Q: The target is a PqqD family protein from Bacteroidota, possibly a single domain of it: MMKLRKNIAISESGFIFDPTSGDSFSLNEVGLEILELLRDDKSAEEITTHFTNQYEIDPVSFEKYFFDFVGMLKYYQLIDEDEED

The starting minibinder is: SPNRKPPKNTANIEPLPKNLKGWKRVVDLFIRFMERKGIITKKEKKELLRELKKASRKGIRKMMKELLKDPEVREALKEFVQEYAKEEGAAQ

Computed backbone of the complex, before any changes:
Amino acid sequence: MMKLRKNIAISESGFIFDPTSGDSFSLNEVGLEILELLRDDKSAEEITTHFTNQYEIDPVSFEKYFFDFVGMLKYYQLIDEDEED
Amino acid sequence: SPNRKPPKNTANIEPLPKNLKGWKRVVDLFIRFMERKGIITKKEKKELLRELKKASRKGIRKMMKELLKDPEVREALKEFVQEYAKEEGAAQ
Repeated sequence: MMKLRKNIAISESGFIFDPTSGDSFSLNEVGLEILELLRDDKSAEEITTHFTNQYEIDPVSFEKYFFDFVGMLKYYQLIDEDEED
Repeated sequence: SPNRKPPKNTANIEPLPKNLKGWKRVVDLFIRFMERKGIITKKEKKELLRELKKASRKGIRKMMKELLKDPEVREALKEFVQEYAKEEGAAQ
């Protein structure tokens, strides 16, 4: 299960700060919404359903963009890749 | 744009500029925030700020990793970042 690292914080405005590295990031609105759902332990399927109910986008397209975004999070070392709950 | 559908799932994340001086400033503010919240004592704050002044990047990383083992400190970080982001936005 993908989880945000415990040592980072996210503001309601989409500001992310990692005090252990000094790295900070800016999220757009969609990115923030996805991160909030990930932090709330939602699965990729649950997140996909959320977005396809809220926006005009098909599930296949959303999943592609979702996993591209997750790739960016991994690149910036913002998530744990542990498969355990 | 009122004529446009919301952006289709184009989530994005962009890194912001950083430097050691800016990193130390934000950590300094967070340490002071924790003391104001009663999470650390005044004595602990003084010790941490003194350590921070002379810290290398590796030193700050170690200090913060130790502090953030405490769930209460992690919750304080969330609260601090909300306040910090508001102040940075208001300064613009």

A: Every binding outcome here is computed from the interface of a predicted structure, and nothing is measured.

Q: How does the binder fare with L16H and W23Y together?

A: It ranks about level with the starting sequence, which stays the parent sequence for the next variant. In a binder loop, His16 keeps leucine's backbone pairing with target Ser24, losing contact with target Phe15 but adding a hydrogen bond to Ser26. In the binder's first helix, Tyr23 lies against target Pro19, Ser21 and Gly22 as tryptophan does, suggesting that another aromatic ring can serve here.

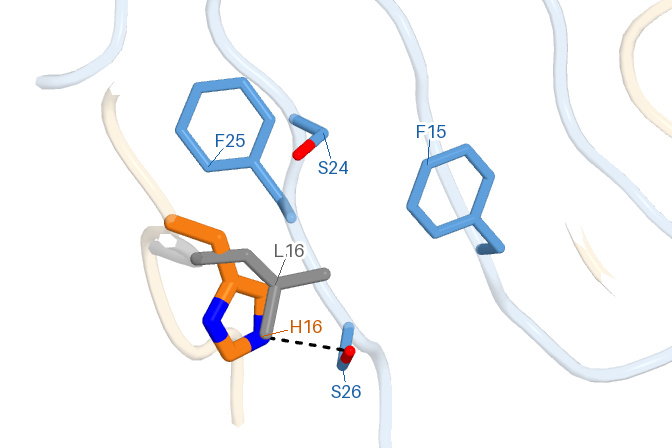
L16H beside target Phe15, Ser24, Phe25 and Ser26, with the old side chain gray, the new one orange and target residues blue. Only one of the repeated predictions is pictured each time, with dashes for its possible hydrogen bonds; the text counts only contacts that most of the models share.

Q: What about A11S with R61I?

A: This variant ranks worse. The binder's loop residue Ala11 rests against target Val30 and Phe69, contacts that serine loses. In the binder's third helix, Ile61 only grazes target Thr20, where arginine packs. A hydroxyl may be ill suited to the nonpolar patch around position 11, but the pair leaves the cause open.

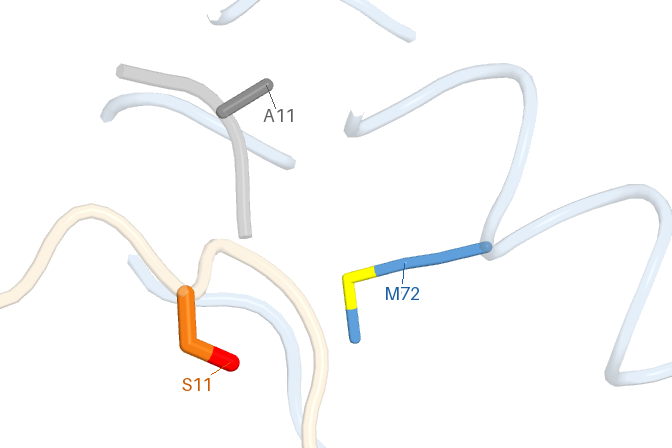
A11S near target Met72, with the old binder laid onto the new pose.

Q: And N12S combined with L77M?

A: Computed binding is essentially unchanged. Binder Ser12 keeps the loop's backbone hydrogen bonds to target Asn28 and adds one from its side chain. In the binder's fourth helix, Met77 still meets target Pro19 while exchanging Ala9 for Phe17, so one nonpolar contact seems to stand in for another. Neither substitution is kept.

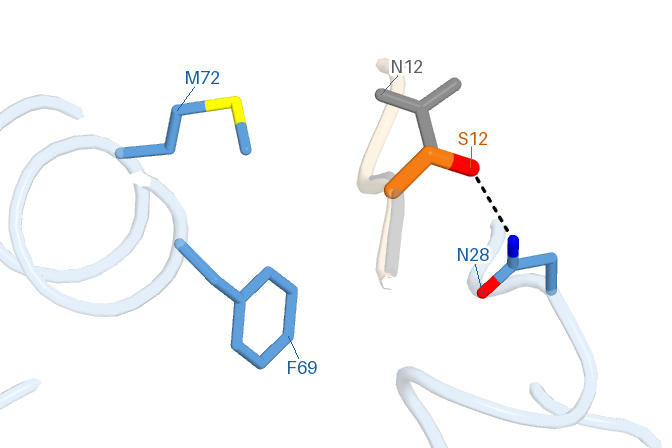
N12S with target Asn28, Phe69 and Met72.

Q: What does W23S do?

A: It makes a far poorer predicted binder. Binder Trp23 covers the target loop from Pro19 to Gly22 and hydrogen bonds to the Pro19 backbone. With serine, the complex cannot be modelled reliably, so there are no new contacts to describe. Since the tyrosine variant is tolerated, a broad ring is probably what this loop needs.

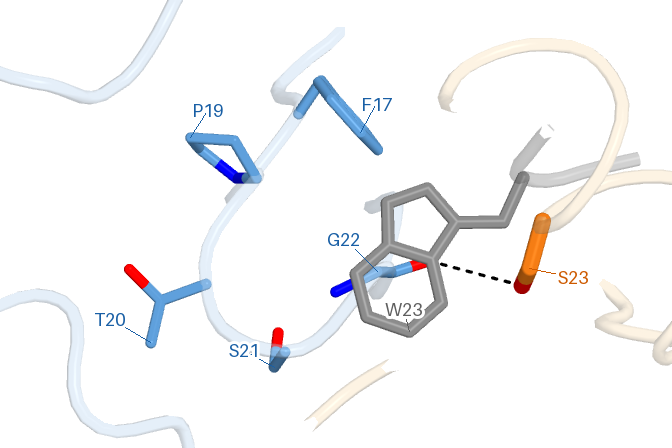
W23S with target Phe17 and the stretch from Pro19 to Gly22.

Q: How does R61M compare with the parent sequence?

A: It is predicted to be tolerated, without any gain. Methionine lies against target Thr20 as arginine does, which suggests that the binder needs no positive charge here.

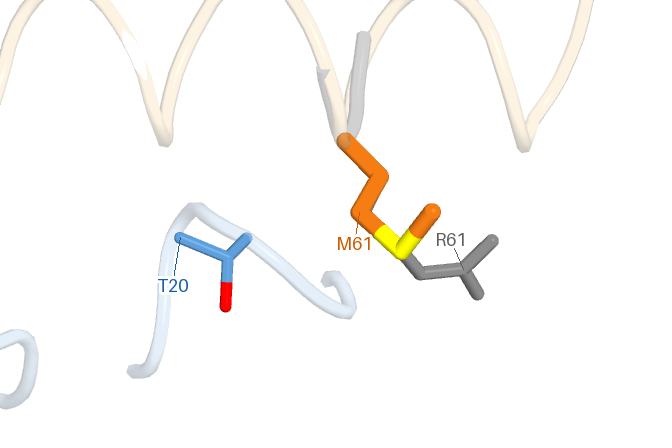
R61M beside target Thr20.

Q: And R61S at the same position?

A: The ranking again holds steady. Serine replaces the packing against target Thr20 with a hydrogen bond to that residue's backbone. Binder position 61 looks permissive, making A11S the likelier culprit in the earlier pair, although isoleucine is not tested alone.

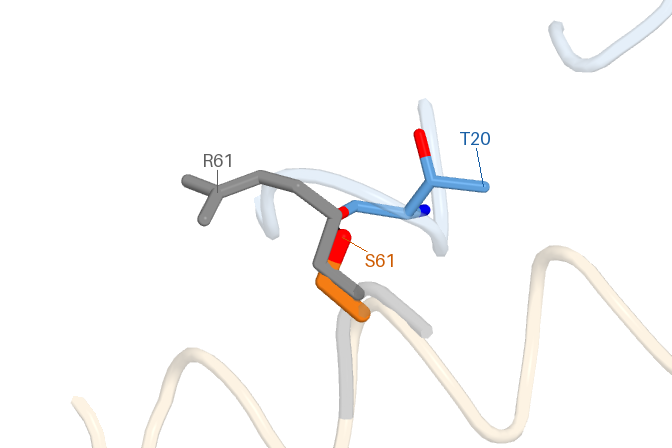
R61S beside target Thr20.

Q: What happens with E14K?

A: Computed binding goes up, and this variant becomes the parent sequence. Position 14 sits in the binder's short strand, and either residue pairs with target Ser26 through the backbone. Elsewhere, binder Arg4 gains contacts with target Thr52, Asn53 and Gln54, while binder Pro6 leaves target Tyr55. The local contacts do not explain the gain, though replacing a negative charge with a positive one may suit this acidic target.

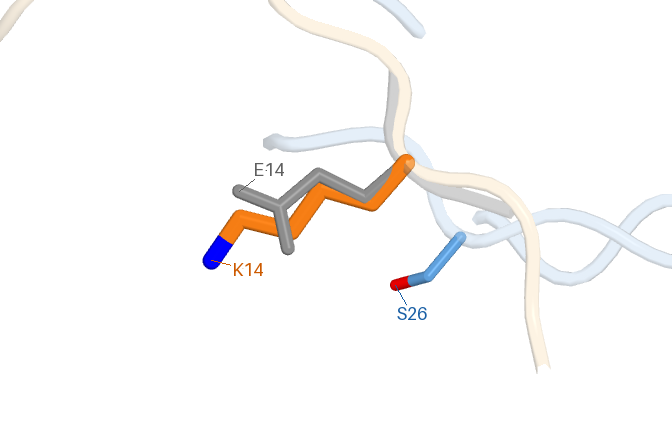
E14K next to target Ser26.

Q: On that background, what do A11P and K18H give?

A: They leave the ranking about the same and are not carried forward. Binder Pro11 keeps alanine's contacts with target Val30 and Phe69 and also reaches Ile34 and Tyr65. In the loop after the binder's strand, His18 swaps lysine's salt bridge to target Asp23 for a hydrogen bond. A gain may offset a loss, or both changes may be neutral.

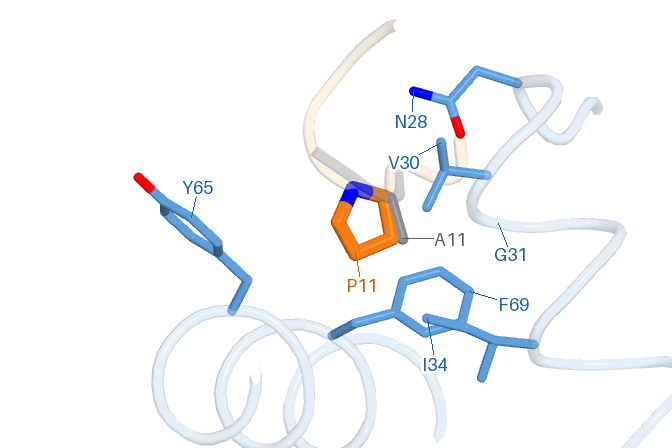
A11P among target Val30, Ile34, Tyr65 and Phe69.

Q: How about N12H with R74K?

A: The pair is expected to reduce affinity. Binder His12 retains the backbone hydrogen bonds to target Asn28. At position 74 in the binder's fourth helix, both arginine and lysine merely brush target Lys6 and Asn7. These contacts offer no explanation for the drop.

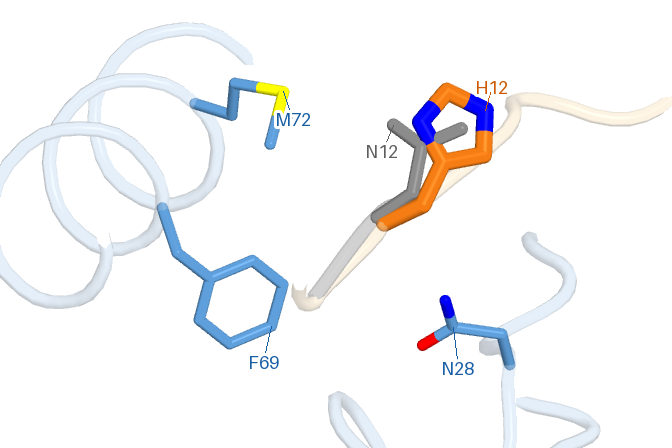
N12H with target Asn28, Phe69 and Met72.

Q: What is the effect of L16E?

A: It is predicted to be damaging. Binder Glu16 keeps the backbone pairing with target Ser24 and hydrogen bonds to Ser26, but loses leucine's contact with target Phe15. Binder Lys18 also loses its bond to the target Ser21 backbone. The tolerated variant containing His16 gives up those contacts too, so the likelier problem is a negative charge against an acidic target.

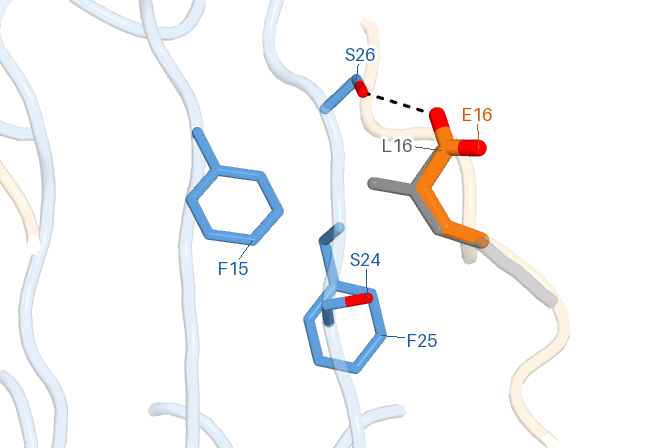
L16E beside target Phe15, Ser24, Phe25 and Ser26.

Q: And if L16E comes with R61S?

A: That also ranks worse than the parent sequence. Binder Glu16 again lacks the contact with target Phe15, while binder Ser61 trades packing on target Thr20 for a bond to its backbone. Given how each behaves alone, the glutamate is probably responsible.

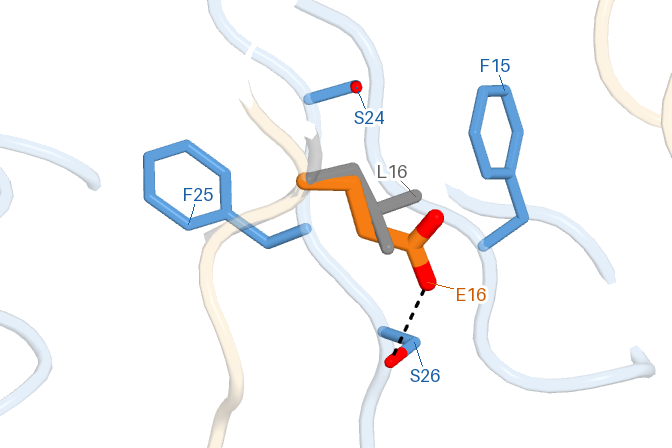
L16E in the paired variant, with target Phe15 and Ser24 to Ser26.

Q: What does V26R bring?

A: It is expected to enhance affinity, and it joins E14K in the parent sequence. From the binder's first helix, valine reaches only target Phe17. Arginine keeps that contact, extends to target Phe15 and hydrogen bonds to Ser24, while binder Leu77 picks up target Ile8. Arginine plausibly fits because its long side chain can lie along aromatic rings and still offer a polar tip to a hydroxyl.

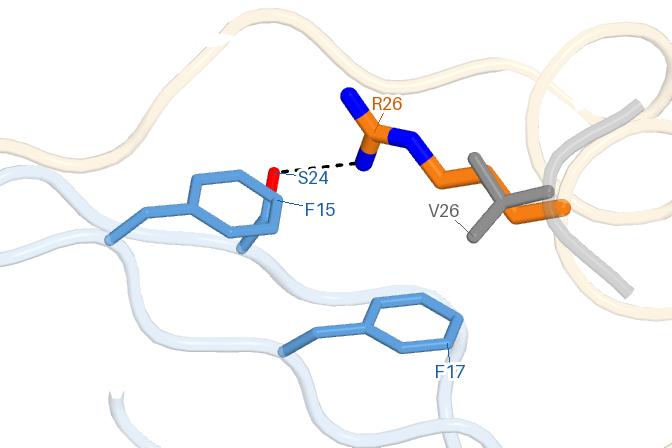
V26R with target Phe15, Phe17 and Ser24.

Q: Where do K5L and A11L together rank?

A: They rank worse. In the binder's N-terminal loop, Lys5 pairs with the backbone of target Gln54 and Glu56. Leu5 loses that pairing and settles against target Val30, Phe51, Tyr55 and Ile57, and binder Arg4 loses its hold on target Thr52 to Gln54. Binder Leu11, meanwhile, leaves target Val30 and Phe69. Leucine may be too bulky for a site that accepts alanine and proline, but either substitution could drive the rearrangement.

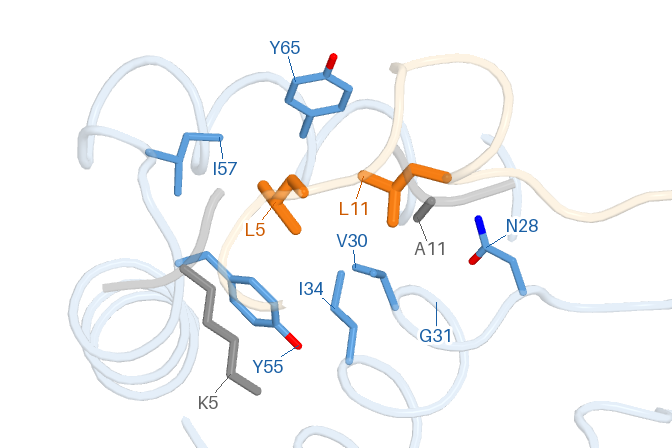
K5L and A11L near target Asn28, Val30, Tyr55 and Ile57, with the old binder laid onto the new pose.

Q: What about N12D?

A: Predicted affinity stays about where it is. Binder Asp12 makes the same backbone hydrogen bonds to target Asn28 as asparagine, consistent with a position that works mainly through its main chain. Binder Arg4 loses some contacts while binder Pro6 and Pro7 gain others, and the parent sequence stands.

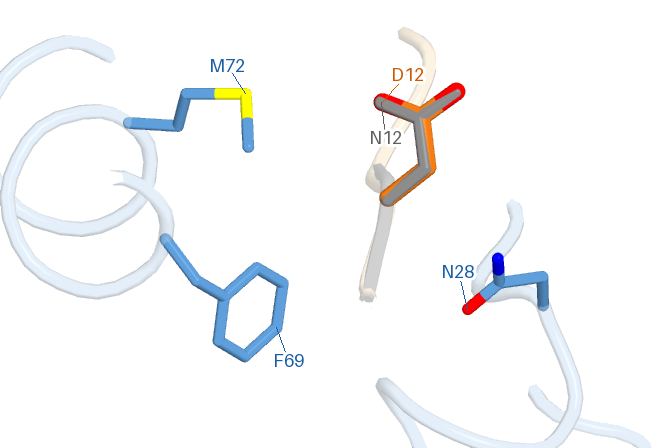
N12D with target Asn28, Phe69 and Met72.

Q: How do K78Q and A90L fare?

A: This variant is a better predicted binder, and both substitutions enter the parent sequence. In the binder's fourth helix, Lys78 hardly reaches target Ala9, whereas Gln78 packs against it and hydrogen bonds to target Arg39 and the backbone of Ile8 and Ile10. Near the binder's C terminus, Ala90 has no consistent contact, but Leu90 meets target Phe15 and bonds through its backbone to Ser13. Binder Gln82 loses its contact with target Ser11. An amide that both donates and accepts hydrogen bonds could help, as could extra nonpolar cover for a ring, and their contributions cannot be separated.

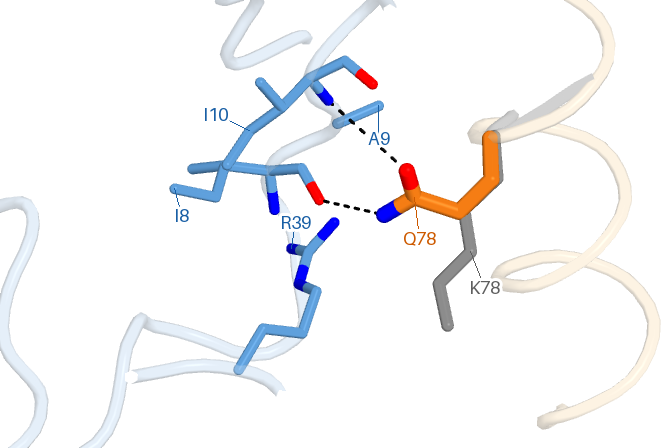
K78Q with target Ile8, Ala9, Ile10 and Arg39.

Q: What follows from K5H with W23I?

A: Computed binding goes down sharply. Binder His5 loses the backbone pairing with target Gln54 and Glu56 and finds no lasting replacement. Binder Ile23 touches only target Gly22, giving up tryptophan's bond to Pro19 and its cover of the rest of that loop. This agrees with W23S in suggesting a need for an aromatic ring, although the loss at position 5 may contribute.

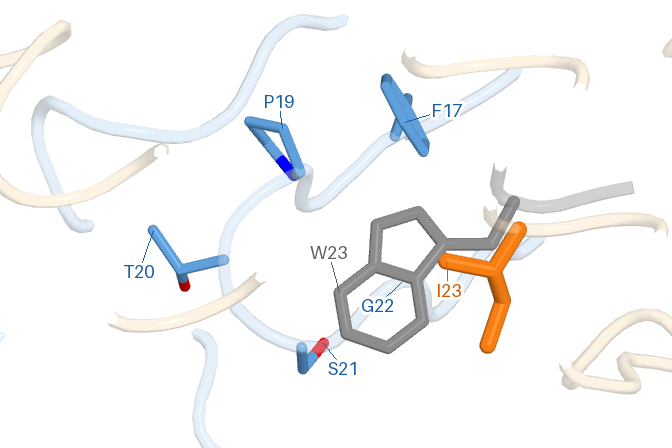
W23I with target Phe17 and the stretch from Pro19 to Gly22.

Q: And K65A?

A: It ranks about the same as the parent sequence. Lys65, in the binder's third helix, leans on target Thr20, and alanine is nearly out of reach. That contact appears to be dispensable.

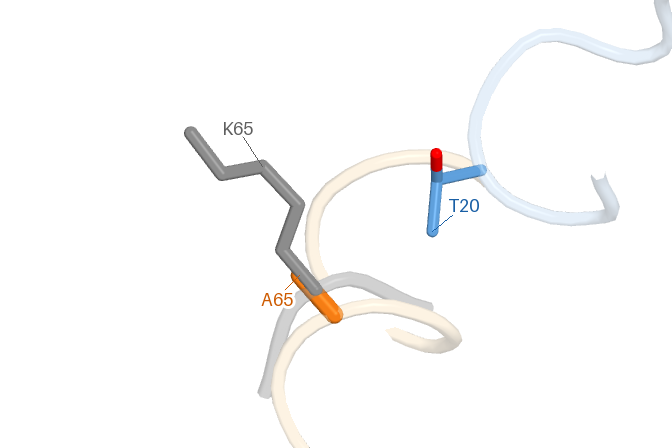
K65A near target Thr20.

Q: What does N12H do by itself?

A: It is predicted to be tolerated, with no advantage. The backbone hydrogen bonds to target Asn28 persist, as they do with serine and aspartate. This points toward R74K, or the combination, as the source of the earlier drop, though the parent sequence has changed in between.

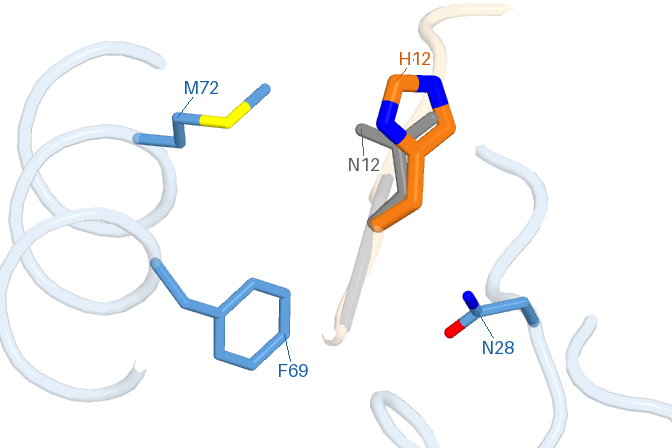
N12H as a single substitution, with target Asn28, Phe69 and Met72.

Q: How about R4K with P6T?

A: Computed binding hardly moves, and neither is kept. Binder Lys4 preserves arginine's hydrogen bond to the target Thr52 backbone and still lies along Gln54 and Tyr55, though it lacks the bond to the Tyr55 backbone. At binder position 6, proline and threonine both only skim target Tyr55 and Glu56. Another long, positive side chain seems adequate at position 4.

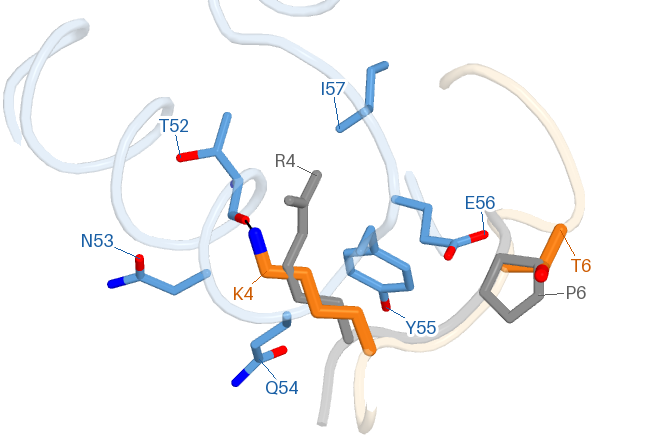
R4K and P6T along target Thr52 to Ile57.

Q: Which sequence ranks best overall?

A: The one carrying E14K, V26R, K78Q and A90L, which ranks far better than the start and has a confidently predicted interface. Its sequence is: SPNRKPPKNTANIKPLPKNLKGWKRRVDLFIRFMERKGIITKKEKKELLRELKKASRKGIRKMMKELLKDPEVREALQEFVQEYAKEEGLAQ

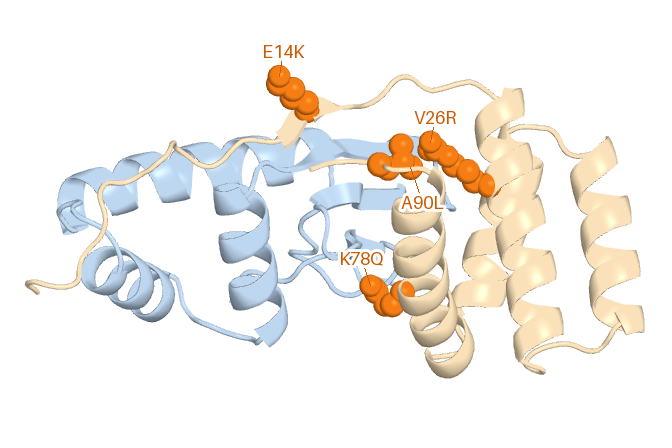
The whole final complex, with the target pale blue, the binder pale orange and the side chains that differ from the start as orange spheres.

Q: So what does this target want from a binder?

A: The predictions favor a binder that pairs its backbone with target Ser24, Ser26 and Asn28, using binder positions 16, 14 and 12. Along that stretch, lysine is preferred to glutamate at 14, leucine is preferred to glutamate at 16, and several polar residues serve at 12. Binder Ile13 and Pro15 lie against target Phe25 and Tyr76, although no variant tests them. A compact nonpolar residue, alanine or proline, appears to suit binder position 11, beside target Val30 and Phe69.

From the helices, they favor a large aromatic side chain with a hydrogen bond donor at binder position 23, over target Pro19 to Gly22, and arginine at 26, spanning target Phe15, Phe17 and Ser24. Binder Gln78 and Leu90 are favored as a pair, one bonding to the target's backbone and the other covering its Phe15. Binder positions 61 and 65, near target Thr20, look forgiving.

The changes to avoid, by these predictions, are a small or aliphatic residue at binder position 23 and a negative charge at 14 or 16. With less certainty, because the evidence comes from pairs, the same goes for a polar or bulky residue at 11, lysine at 74, and substitutions that break the backbone pairing of binder position 5 with target Gln54 and Glu56.